# Reading a nanobody interface with a Clostridium phage protein

The target is a phage protein from Clostridium, possibly a single domain of it: MLDNVFETIVIGSNTEFLDIPEKDFFSNYDRLDIESAQSFAEKYFSMREKNGTPYVKDIKIDNSIHRVKIIVDVYKKKDEDIENSFISMSDEI

The starting binder is a 117-residue nanobody (VHH): DVQLVESGGGVVQPGGSLRLSCVASGYDGIFFLMGWYRQAPGKEREKVAHILSSGSIGYADSAKGRFTISRDESKNTVYLQMNSLRPEDTAAYYCRAYDIDLDIDYWGQGTLVTVSS

The predicted pose of the binder on its target:
């Protein structure tokens, strides 16, 4: 999984943006669709040991800078632990 | 109508070379991805190489070091230079063009490559 993924957390929501170089995305996936984006997001969360389950709600490509954006909602299990505190820091888009 | 027409397939001996061509017509613009895929009898279709509209190139492990994808200046024709061919490269080779905005694939009819001694 790639060090070039930029992650943005939307303040006041459970939404995150995953921003990936298009060349890295298409090295592992043949098309940009919900199924492929969901697969990427699940693998990314697993590899980074992130809390919560990502659910892709939208995908975009920015051809001007050659990056893929995957927009996920992150759902956590009932809050029993401190890890739930990582949701919320975001800016831009 | 979008059409992809492959050419350049044939029969060669192991160690030989072939150059495949794929000409795209009927499309207004540049495809996000053009690439080469192959399917041997009884096997799944697999990626060989792709080139993105940005110029970024990717290869399958089986192709690295032996095959080279390129495209002409118009970006409507792609090539696959295949060197050091092996019997396991025997397959139908298909050209793919991917319109990422519409999420539509276009495929050529295929060109047969046979590598035999």
């Amino acid at each position: 999984m790639l060090d070039n993924v930029f992650e943005t957390i939307v303040i006041g929501s459970n939404t995150e943006f995953l921003d990936i170089p298009e060349k890295d995305f298409f090295s592992n996936y043949d098309r940009l669709d919900i199924e492929s984006a969901q697969s990427f997001a699940e693998k990314y969360f697993s590899m980074r040991e992130k809390n919560g389950t990502p659910y892709v709600k939208d995908i975009k490509i920015d051809n001007s800078i050659h990056r893929v954006k995957i927009i996920v909602d992150v759902y956590k299990k009932k809050d029993e632990d401190i890890e739930n505190s990582f949701i919320s820091m975001s800016d831009e888009i | 109508d979008v059409q992809l027409v492959e050419s350049g397939g044939g029969v060669v001996q192991p160690g030989g070379s072939l150059r495949l061509s794929c000409v795209a017509s009927g499309y207004d613009g540049i495809f996000f991805l053009m690439g080469w895929y192959r399917q041997a009898p009884g096997k799944e279709r697999e990626k060989v190489a792709h080139i993105l509209s940005s110029g970024s190139i990717g290869y399958a492990d089986s192709a690295k070091g032996r095959f080279t994808i390129s495209r002409d200046e118009s970006k409507n024709t792609v090539y696959l230079q295949m060197n050091s061919l092996r019997p396991e490269d025997t397959a139908a080779y298909y050209c793919r063009a991917y319109d990422i905005d519409l999420d539509i694939d276009y495929w050529g009819q295929g060109t047969l490559v046979t590598v035999s001694s």

The site on the target comprises helix residues Glu22, Lys23, Phe26 and Ser27, loop residues Asp30, Arg31, Leu32, Asp33 and Asn63, and strand residues Ile61 and His66. Residues are numbered sequentially along each chain, without an antibody numbering scheme.

Every structure here is predicted, and every statement about binding is inferred from those predictions rather than measured. Each variant makes one substitution in the binder and is compared with the parent sequence, meaning the best design up to that point.

## 1. L52Y

The binder's Leu52, in CDR2, packs against the target's Glu22. What happens when tyrosine takes its place?

Result: The variant scores far below the parent sequence, and the model cannot place it confidently on the target. The larger, rigid ring may not fit the space beside the helix.

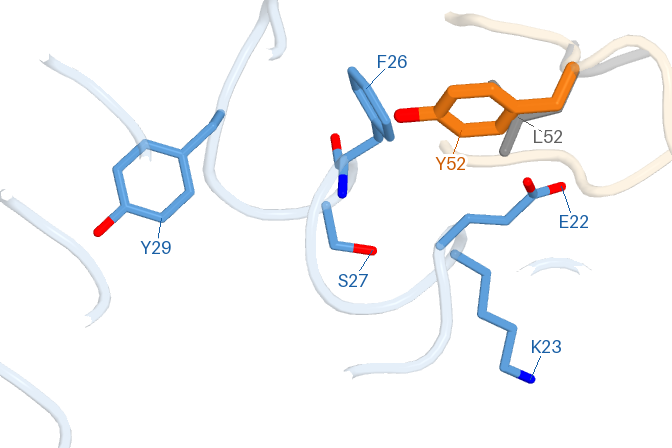
L52Y, laid onto the parent's pose near target Glu22, Lys23 and Phe26, with the old side chain gray, the new one orange and target residues blue. In every panel, a dashed line is a polar contact in that particular model; the discussion ignores those that don't recur across predictions.

## 2. R96Y

Arg96 in the binder's CDR3 hydrogen-bonds to the backbone of target Asp30, but lies close to the like charge of target Arg31. How does an uncharged tyrosine compare?

Result: Predicted affinity is lower. Tyr96 only grazes both target residues, and the hydrogen bond is gone. Binder Leu33 gains contact with target Phe26, while binder Ile100 loses it. The backbone bond seems to be worth more than relief from charge repulsion.

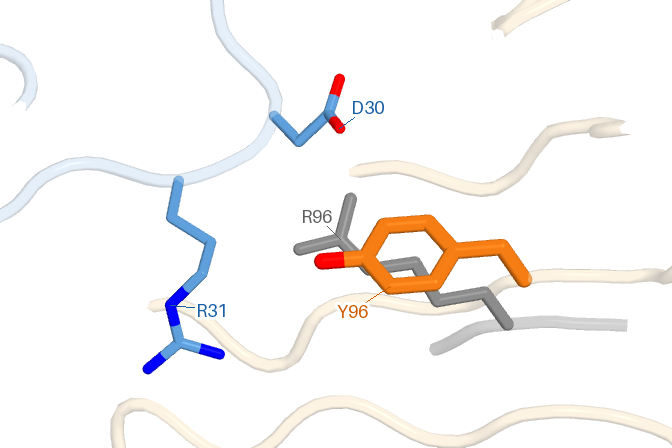
R96Y beside the target's Asp30 and Arg31.

## 3. F32L

The binder's Phe32, in CDR1, rests against target Glu22, Phe26 and Ile61. Can the smaller leucine do the same job?

Result: The substitution is predicted to be damaging. Leucine keeps Phe26 and Ile61 but no longer reaches Glu22. Elsewhere in the binder, Ser54 loses its hydrogen bond to Glu22, and Leu33 replaces Ile100 against Phe26. The broad aromatic ring probably spans this patch better.

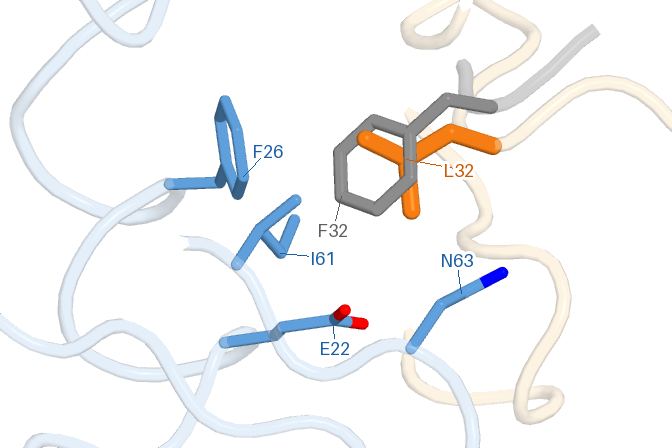
F32L with target Glu22, Phe26, Ile61 and Asn63.

## 4. D103W

Binder Asp103, in CDR3, holds target Arg31 through a salt bridge and a backbone hydrogen bond, while sitting near the negative charge of target Asp33. What does tryptophan do here?

Result: By the model, this variant is less likely to bind, and no reliable pose emerges. Tryptophan cannot form the salt bridge and adds much bulk, either of which could outweigh removing the repulsion with Asp33.

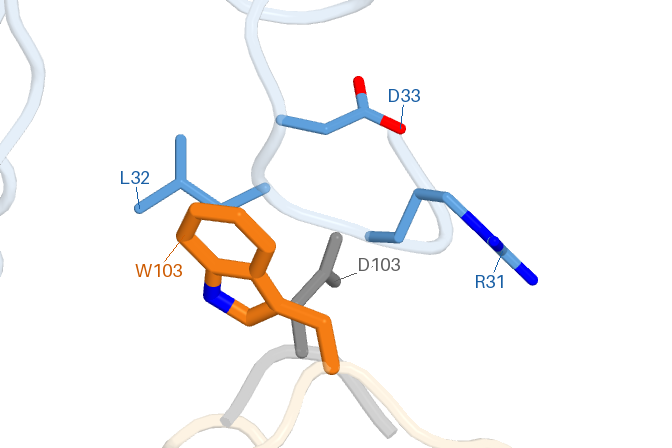
D103W next to target Arg31, Leu32 and Asp33.

## 5. R96K

Lysine keeps the positive charge of binder Arg96 on a different end group. How does it fare where arginine bonds to the backbone of target Asp30, near target Arg31?

Result: The substitution is predicted to be tolerated, with no clear gain, so arginine stays. Lys96 makes the same backbone bond without the close approach to Arg31. Binder Leu33 and Leu52 pick up contact with target Phe26 as binder Ile100 drops it. Together with R96Y, this suggests that a long, flexible hydrogen-bond donor suits the position.

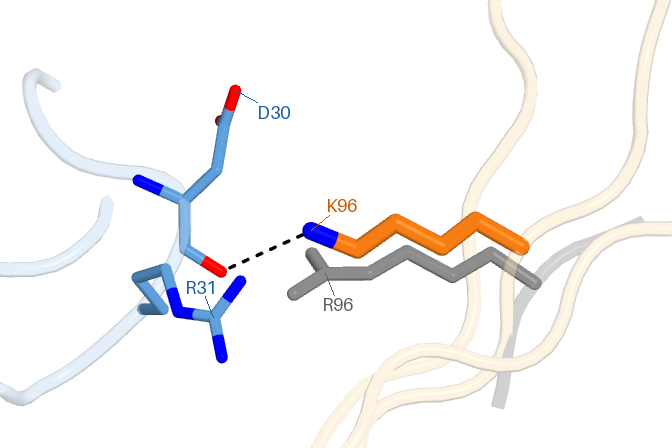
R96K with Asp30 and Arg31 of the target.

## 6. S54N

Ser54 in the binder's CDR2 hydrogen-bonds to target Glu22 and lies against target His66. Is asparagine, also polar, a suitable replacement?

Result: Predicted affinity is much lower, and the binder's position becomes uncertain. An amide can donate hydrogen bonds, but it may be too large for the gap between these two target residues.

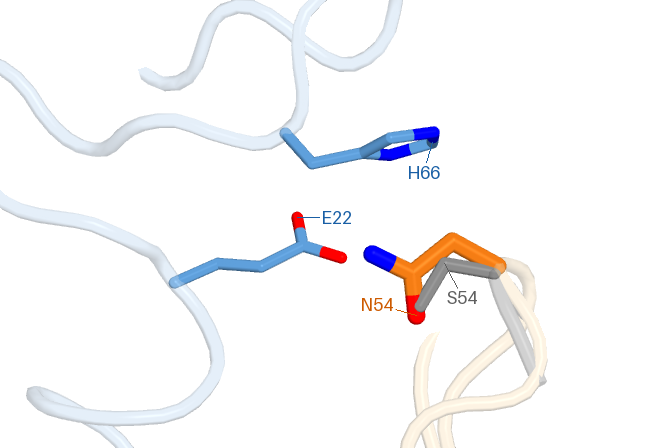
S54N, laid onto the parent's pose, by target Glu22 and His66.

## 7. S54T

Threonine retains the hydroxyl of binder Ser54 and adds a methyl group. How does that affect a position touching target Glu22 and His66?

Result: This variant falls far below the parent sequence in score and has no dependable pose. A hydroxyl alone is apparently not enough. Both replacements are bigger than serine, which points to tight space or a loop shape that favors a small residue.

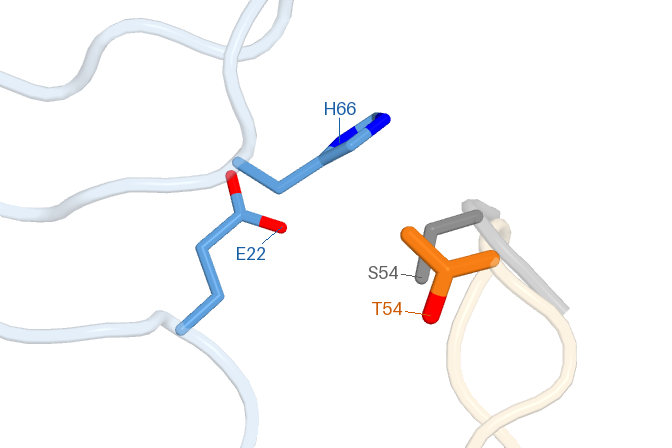
S54T with the target's Glu22 and His66.

## 8. R96G

Glycine removes the side chain of binder Arg96, and with it both the bond to the backbone of target Asp30 and the charge near target Arg31. What is the net effect?

Result: The model rates binding as far less likely and settles on no convincing complex. Of the replacements at this position, only lysine is seen to keep the backbone bond, and only lysine matches the parent. Glycine may also leave a cavity and loosen the base of CDR3.

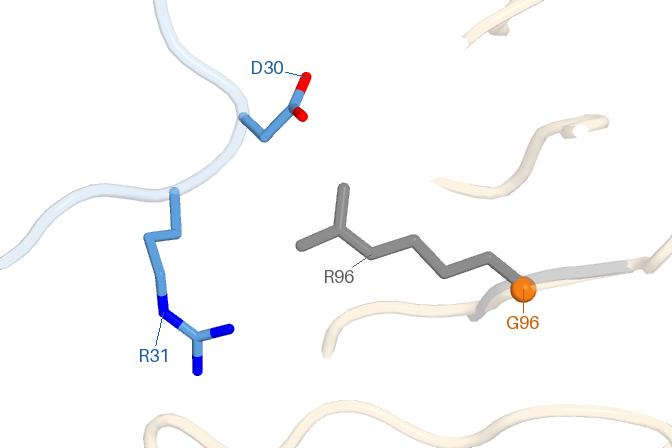
R96G, laid onto the parent's pose, near target Asp30 and Arg31.

## 9. G58D

The binder's Gly58, in CDR2, makes no consistent contact with the target. What follows from placing aspartate there?

Result: The substitution is predicted to be advantageous, and this variant becomes the parent sequence. Asp58 packs against target Ser27. Binder His50 now meets target Phe26 and binder Ser56 meets target Lys23, although framework Lys47 gives up its salt bridge to target Asp30. A short polar side chain plausibly helps seat CDR2 along the helix.

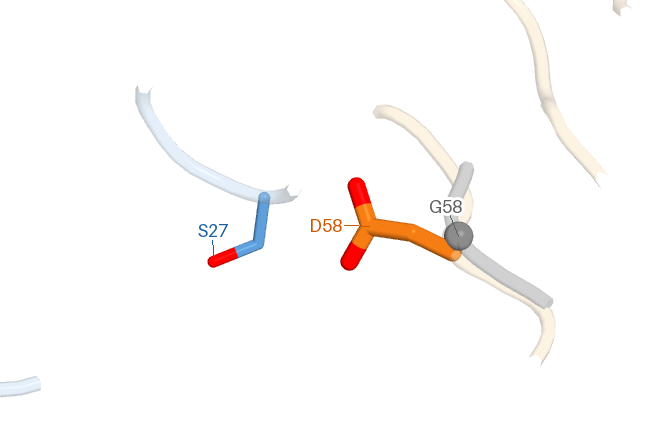
G58D beside target Ser27.

## 10. Y98T

In the new parent, Tyr98 of the binder's CDR3 packs on target Arg31 and hydrogen-bonds to the backbone of target Leu32. Can threonine supply what is needed?

Result: Predicted affinity drops sharply, and the model is unsure where the binder sits. Threonine has a hydroxyl, but probably holds it too close to the binder's own backbone to reach Leu32, and it offers no ring to lie against Arg31.

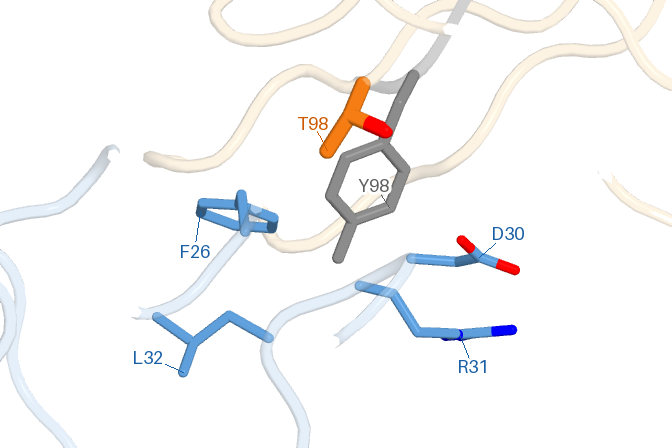
Y98T with target Phe26, Asp30, Arg31 and Leu32.

## 11. Y98S

Serine offers a hydroxyl without threonine's branching. How does it perform in place of binder Tyr98, against target Arg31 and the backbone of target Leu32?

Result: The substitution is predicted to be severely damaging, leaving no trustworthy pose. Since both short side chains fare badly, missing reach and surface are likelier explanations than branching.

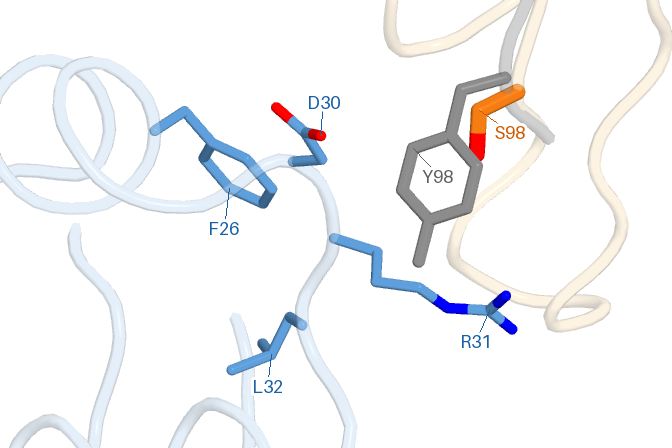
Y98S near the target's Phe26, Asp30, Arg31 and Leu32.

## 12. D58K

Binder Asp58 packs against target Ser27. What happens when it becomes a longer, positively charged lysine?

Result: The variant scores well below the parent sequence, a large loss. Lys58 still touches Ser27, but the binder shifts and its Ser56 loses contact with target Lys23. Merely touching Ser27 appears insufficient. Lysine's length, or its charge near a helix that carries Lys23, may disturb the fit.

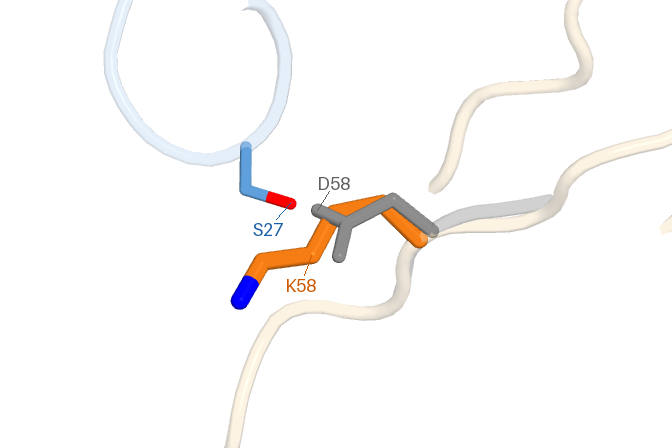
D58K next to target Ser27.

## 13. I100V

Ile100 in the binder's CDR3 contacts a hydrophobic patch made of target Phe26, Leu32 and Ile61. How does valine, one carbon smaller, compare?

Result: Predicted affinity is higher, and the parent sequence now carries both G58D and I100V. Val100 keeps Leu32 and Ile61 but no longer packs on Phe26. The contacts alone do not explain the gain, though a smaller side chain might ease crowding.

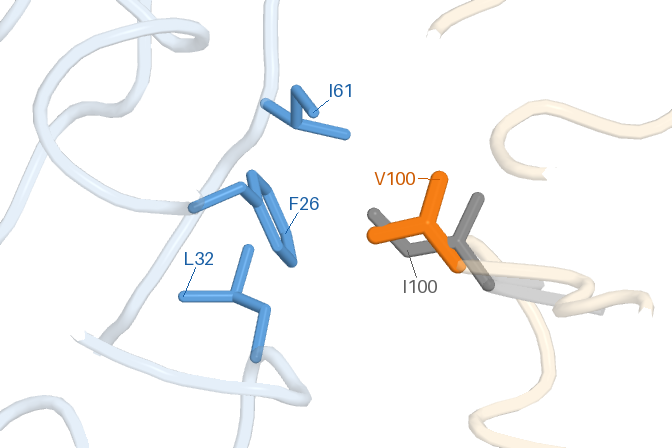
I100V with target Phe26, Leu32 and Ile61.

## 14. D58N

In this parent, binder Asp58 both packs against target Ser27 and hydrogen-bonds to it. What changes with asparagine, which is similar in shape but neutral?

Result: The variant scores about level with the parent sequence, which keeps its aspartate. Asn58 preserves both interactions. Negative charge therefore seems dispensable, and a short hydrogen-bonding side chain best accounts for the preference over glycine and lysine.

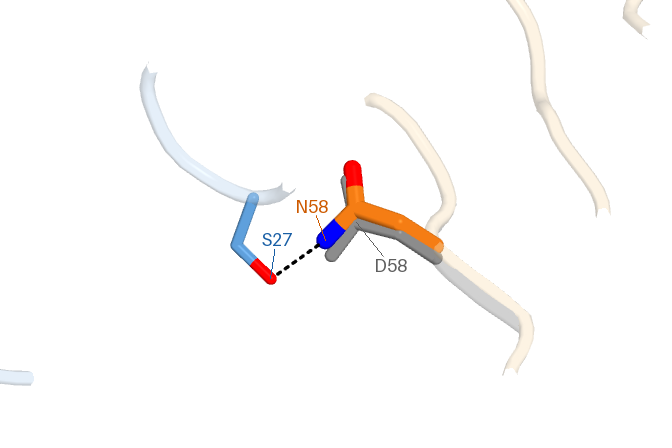
D58N beside Ser27 of the target.

## 15. Y98F

Binder Tyr98 now packs on target Phe26 as well as Arg31, and still bonds to the backbone of target Leu32. How does phenylalanine, with the ring but no hydroxyl, fare?

Result: This variant is much less likely to bind, by the model, and its placement is unreliable. Removing one oxygen is enough, which implicates the bond to Leu32. Taken with threonine and serine, this suggests the position needs a hydroxyl held out at the end of a ring.

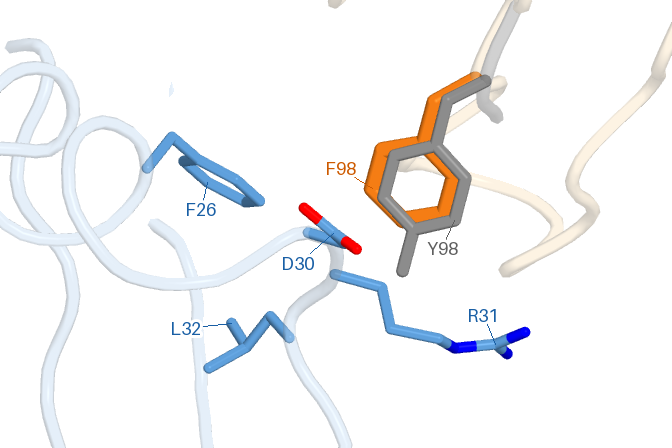
Y98F with target Phe26, Asp30, Arg31 and Leu32.

## 16. S53G

The binder's Ser53, in CDR2, only brushes target Asn63. What is the effect of trimming it to glycine?

Result: The variant scores below the parent sequence. Gly53 has no lasting contact with the target, while binder Leu52 gains one with target Lys23. So faint a lost contact hardly explains the decline; added flexibility in CDR2 is one possibility.

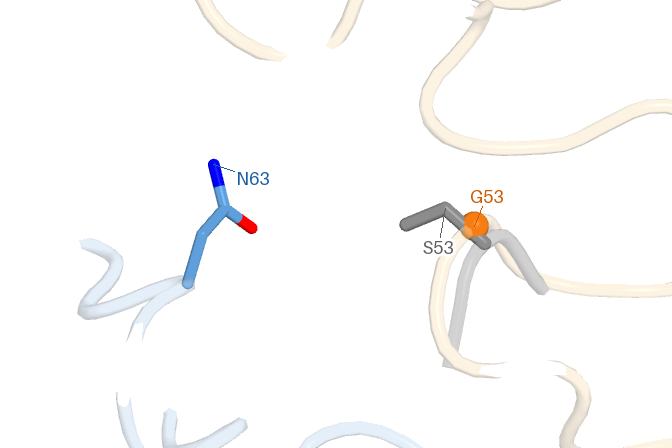
S53G near target Asn63.

## 17. H50N

His50 in the binder's CDR2 packs against target Phe26. Can asparagine stand in for it?

Result: Predicted affinity is lower. Asn50 leaves Phe26 and makes only glancing contact with target Asp30. An amide can mimic some of histidine's hydrogen bonding, but the ring probably makes a better partner for an aromatic side chain.

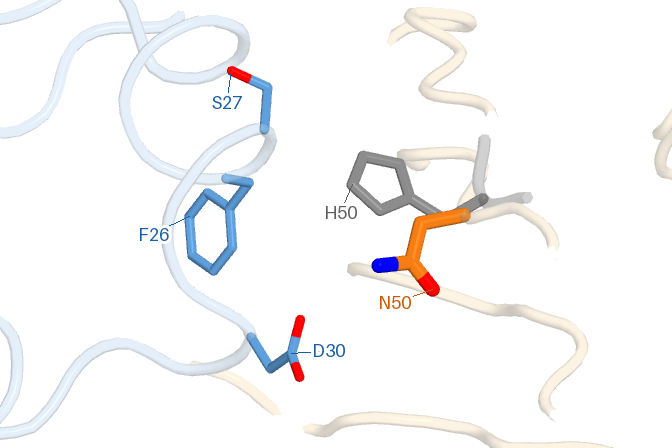
H50N with the target's Phe26, Ser27 and Asp30.

## 18. L33I

The binder's Leu33, in CDR1, makes only light contact with target Phe26. What does its isomer isoleucine do?

Result: The substitution is predicted to be highly damaging, and no well-defined pose is found. The slight contact does not account for this. Branching closer to the backbone may disturb the binder's own packing or the neighboring Phe32.

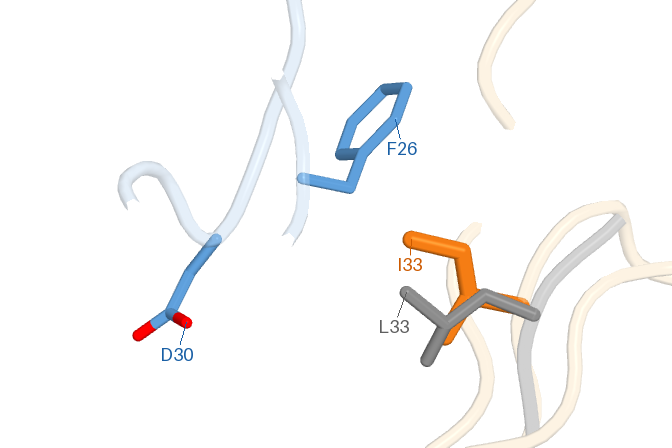
L33I near target Phe26 and Asp30.

## The resulting design

The best design overall is the variant from trial 13, which carries G58D and I100V: DVQLVESGGGVVQPGGSLRLSCVASGYDGIFFLMGWYRQAPGKEREKVAHILSSGSIDYADSAKGRFTISRDESKNTVYLQMNSLRPEDTAAYYCRAYDVDLDIDYWGQGTLVTVSS

It scores far above the starting nanobody, although the model is only moderately confident of its interface.

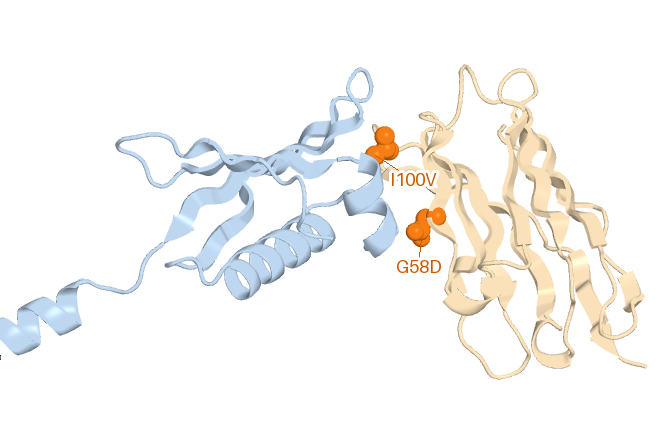
The whole final complex, with the target pale blue, the binder pale orange and the side chains that differ from the start shown as orange spheres.

## What this target wants from a binder

The predictions favor rings around the target's Phe26, supplied by binder Phe32, His50 and Tyr98. Beside them, valine at binder position 100 is preferred to isoleucine for covering target Leu32 and Ile61.

Along the target loop from Asp30 to Leu32, they favor well-placed polar groups. Binder position 98 calls for tyrosine, which bonds to the Leu32 backbone, and position 96 for arginine or lysine, which bond to the Asp30 backbone. Binder Asp103 and Asp105 form salt bridges with target Arg31, though only Asp103 is tested.

In the binder's CDR2, the model prefers aspartate or asparagine at 58 to meet target Ser27, leucine at 52 against target Glu22, and serine at 53 and 54, the latter against target His66.

The predictions argue against enlarging binder positions 52 or 54, putting lysine at 58 or glycine at 53, and giving up the rings at 32 and 50. They also disfavor removing the charged side chains at 96 and 103 just because a like charge lies nearby. Even conservative substitutions deserve caution, since S54T, Y98F and L33I each bring a large predicted loss.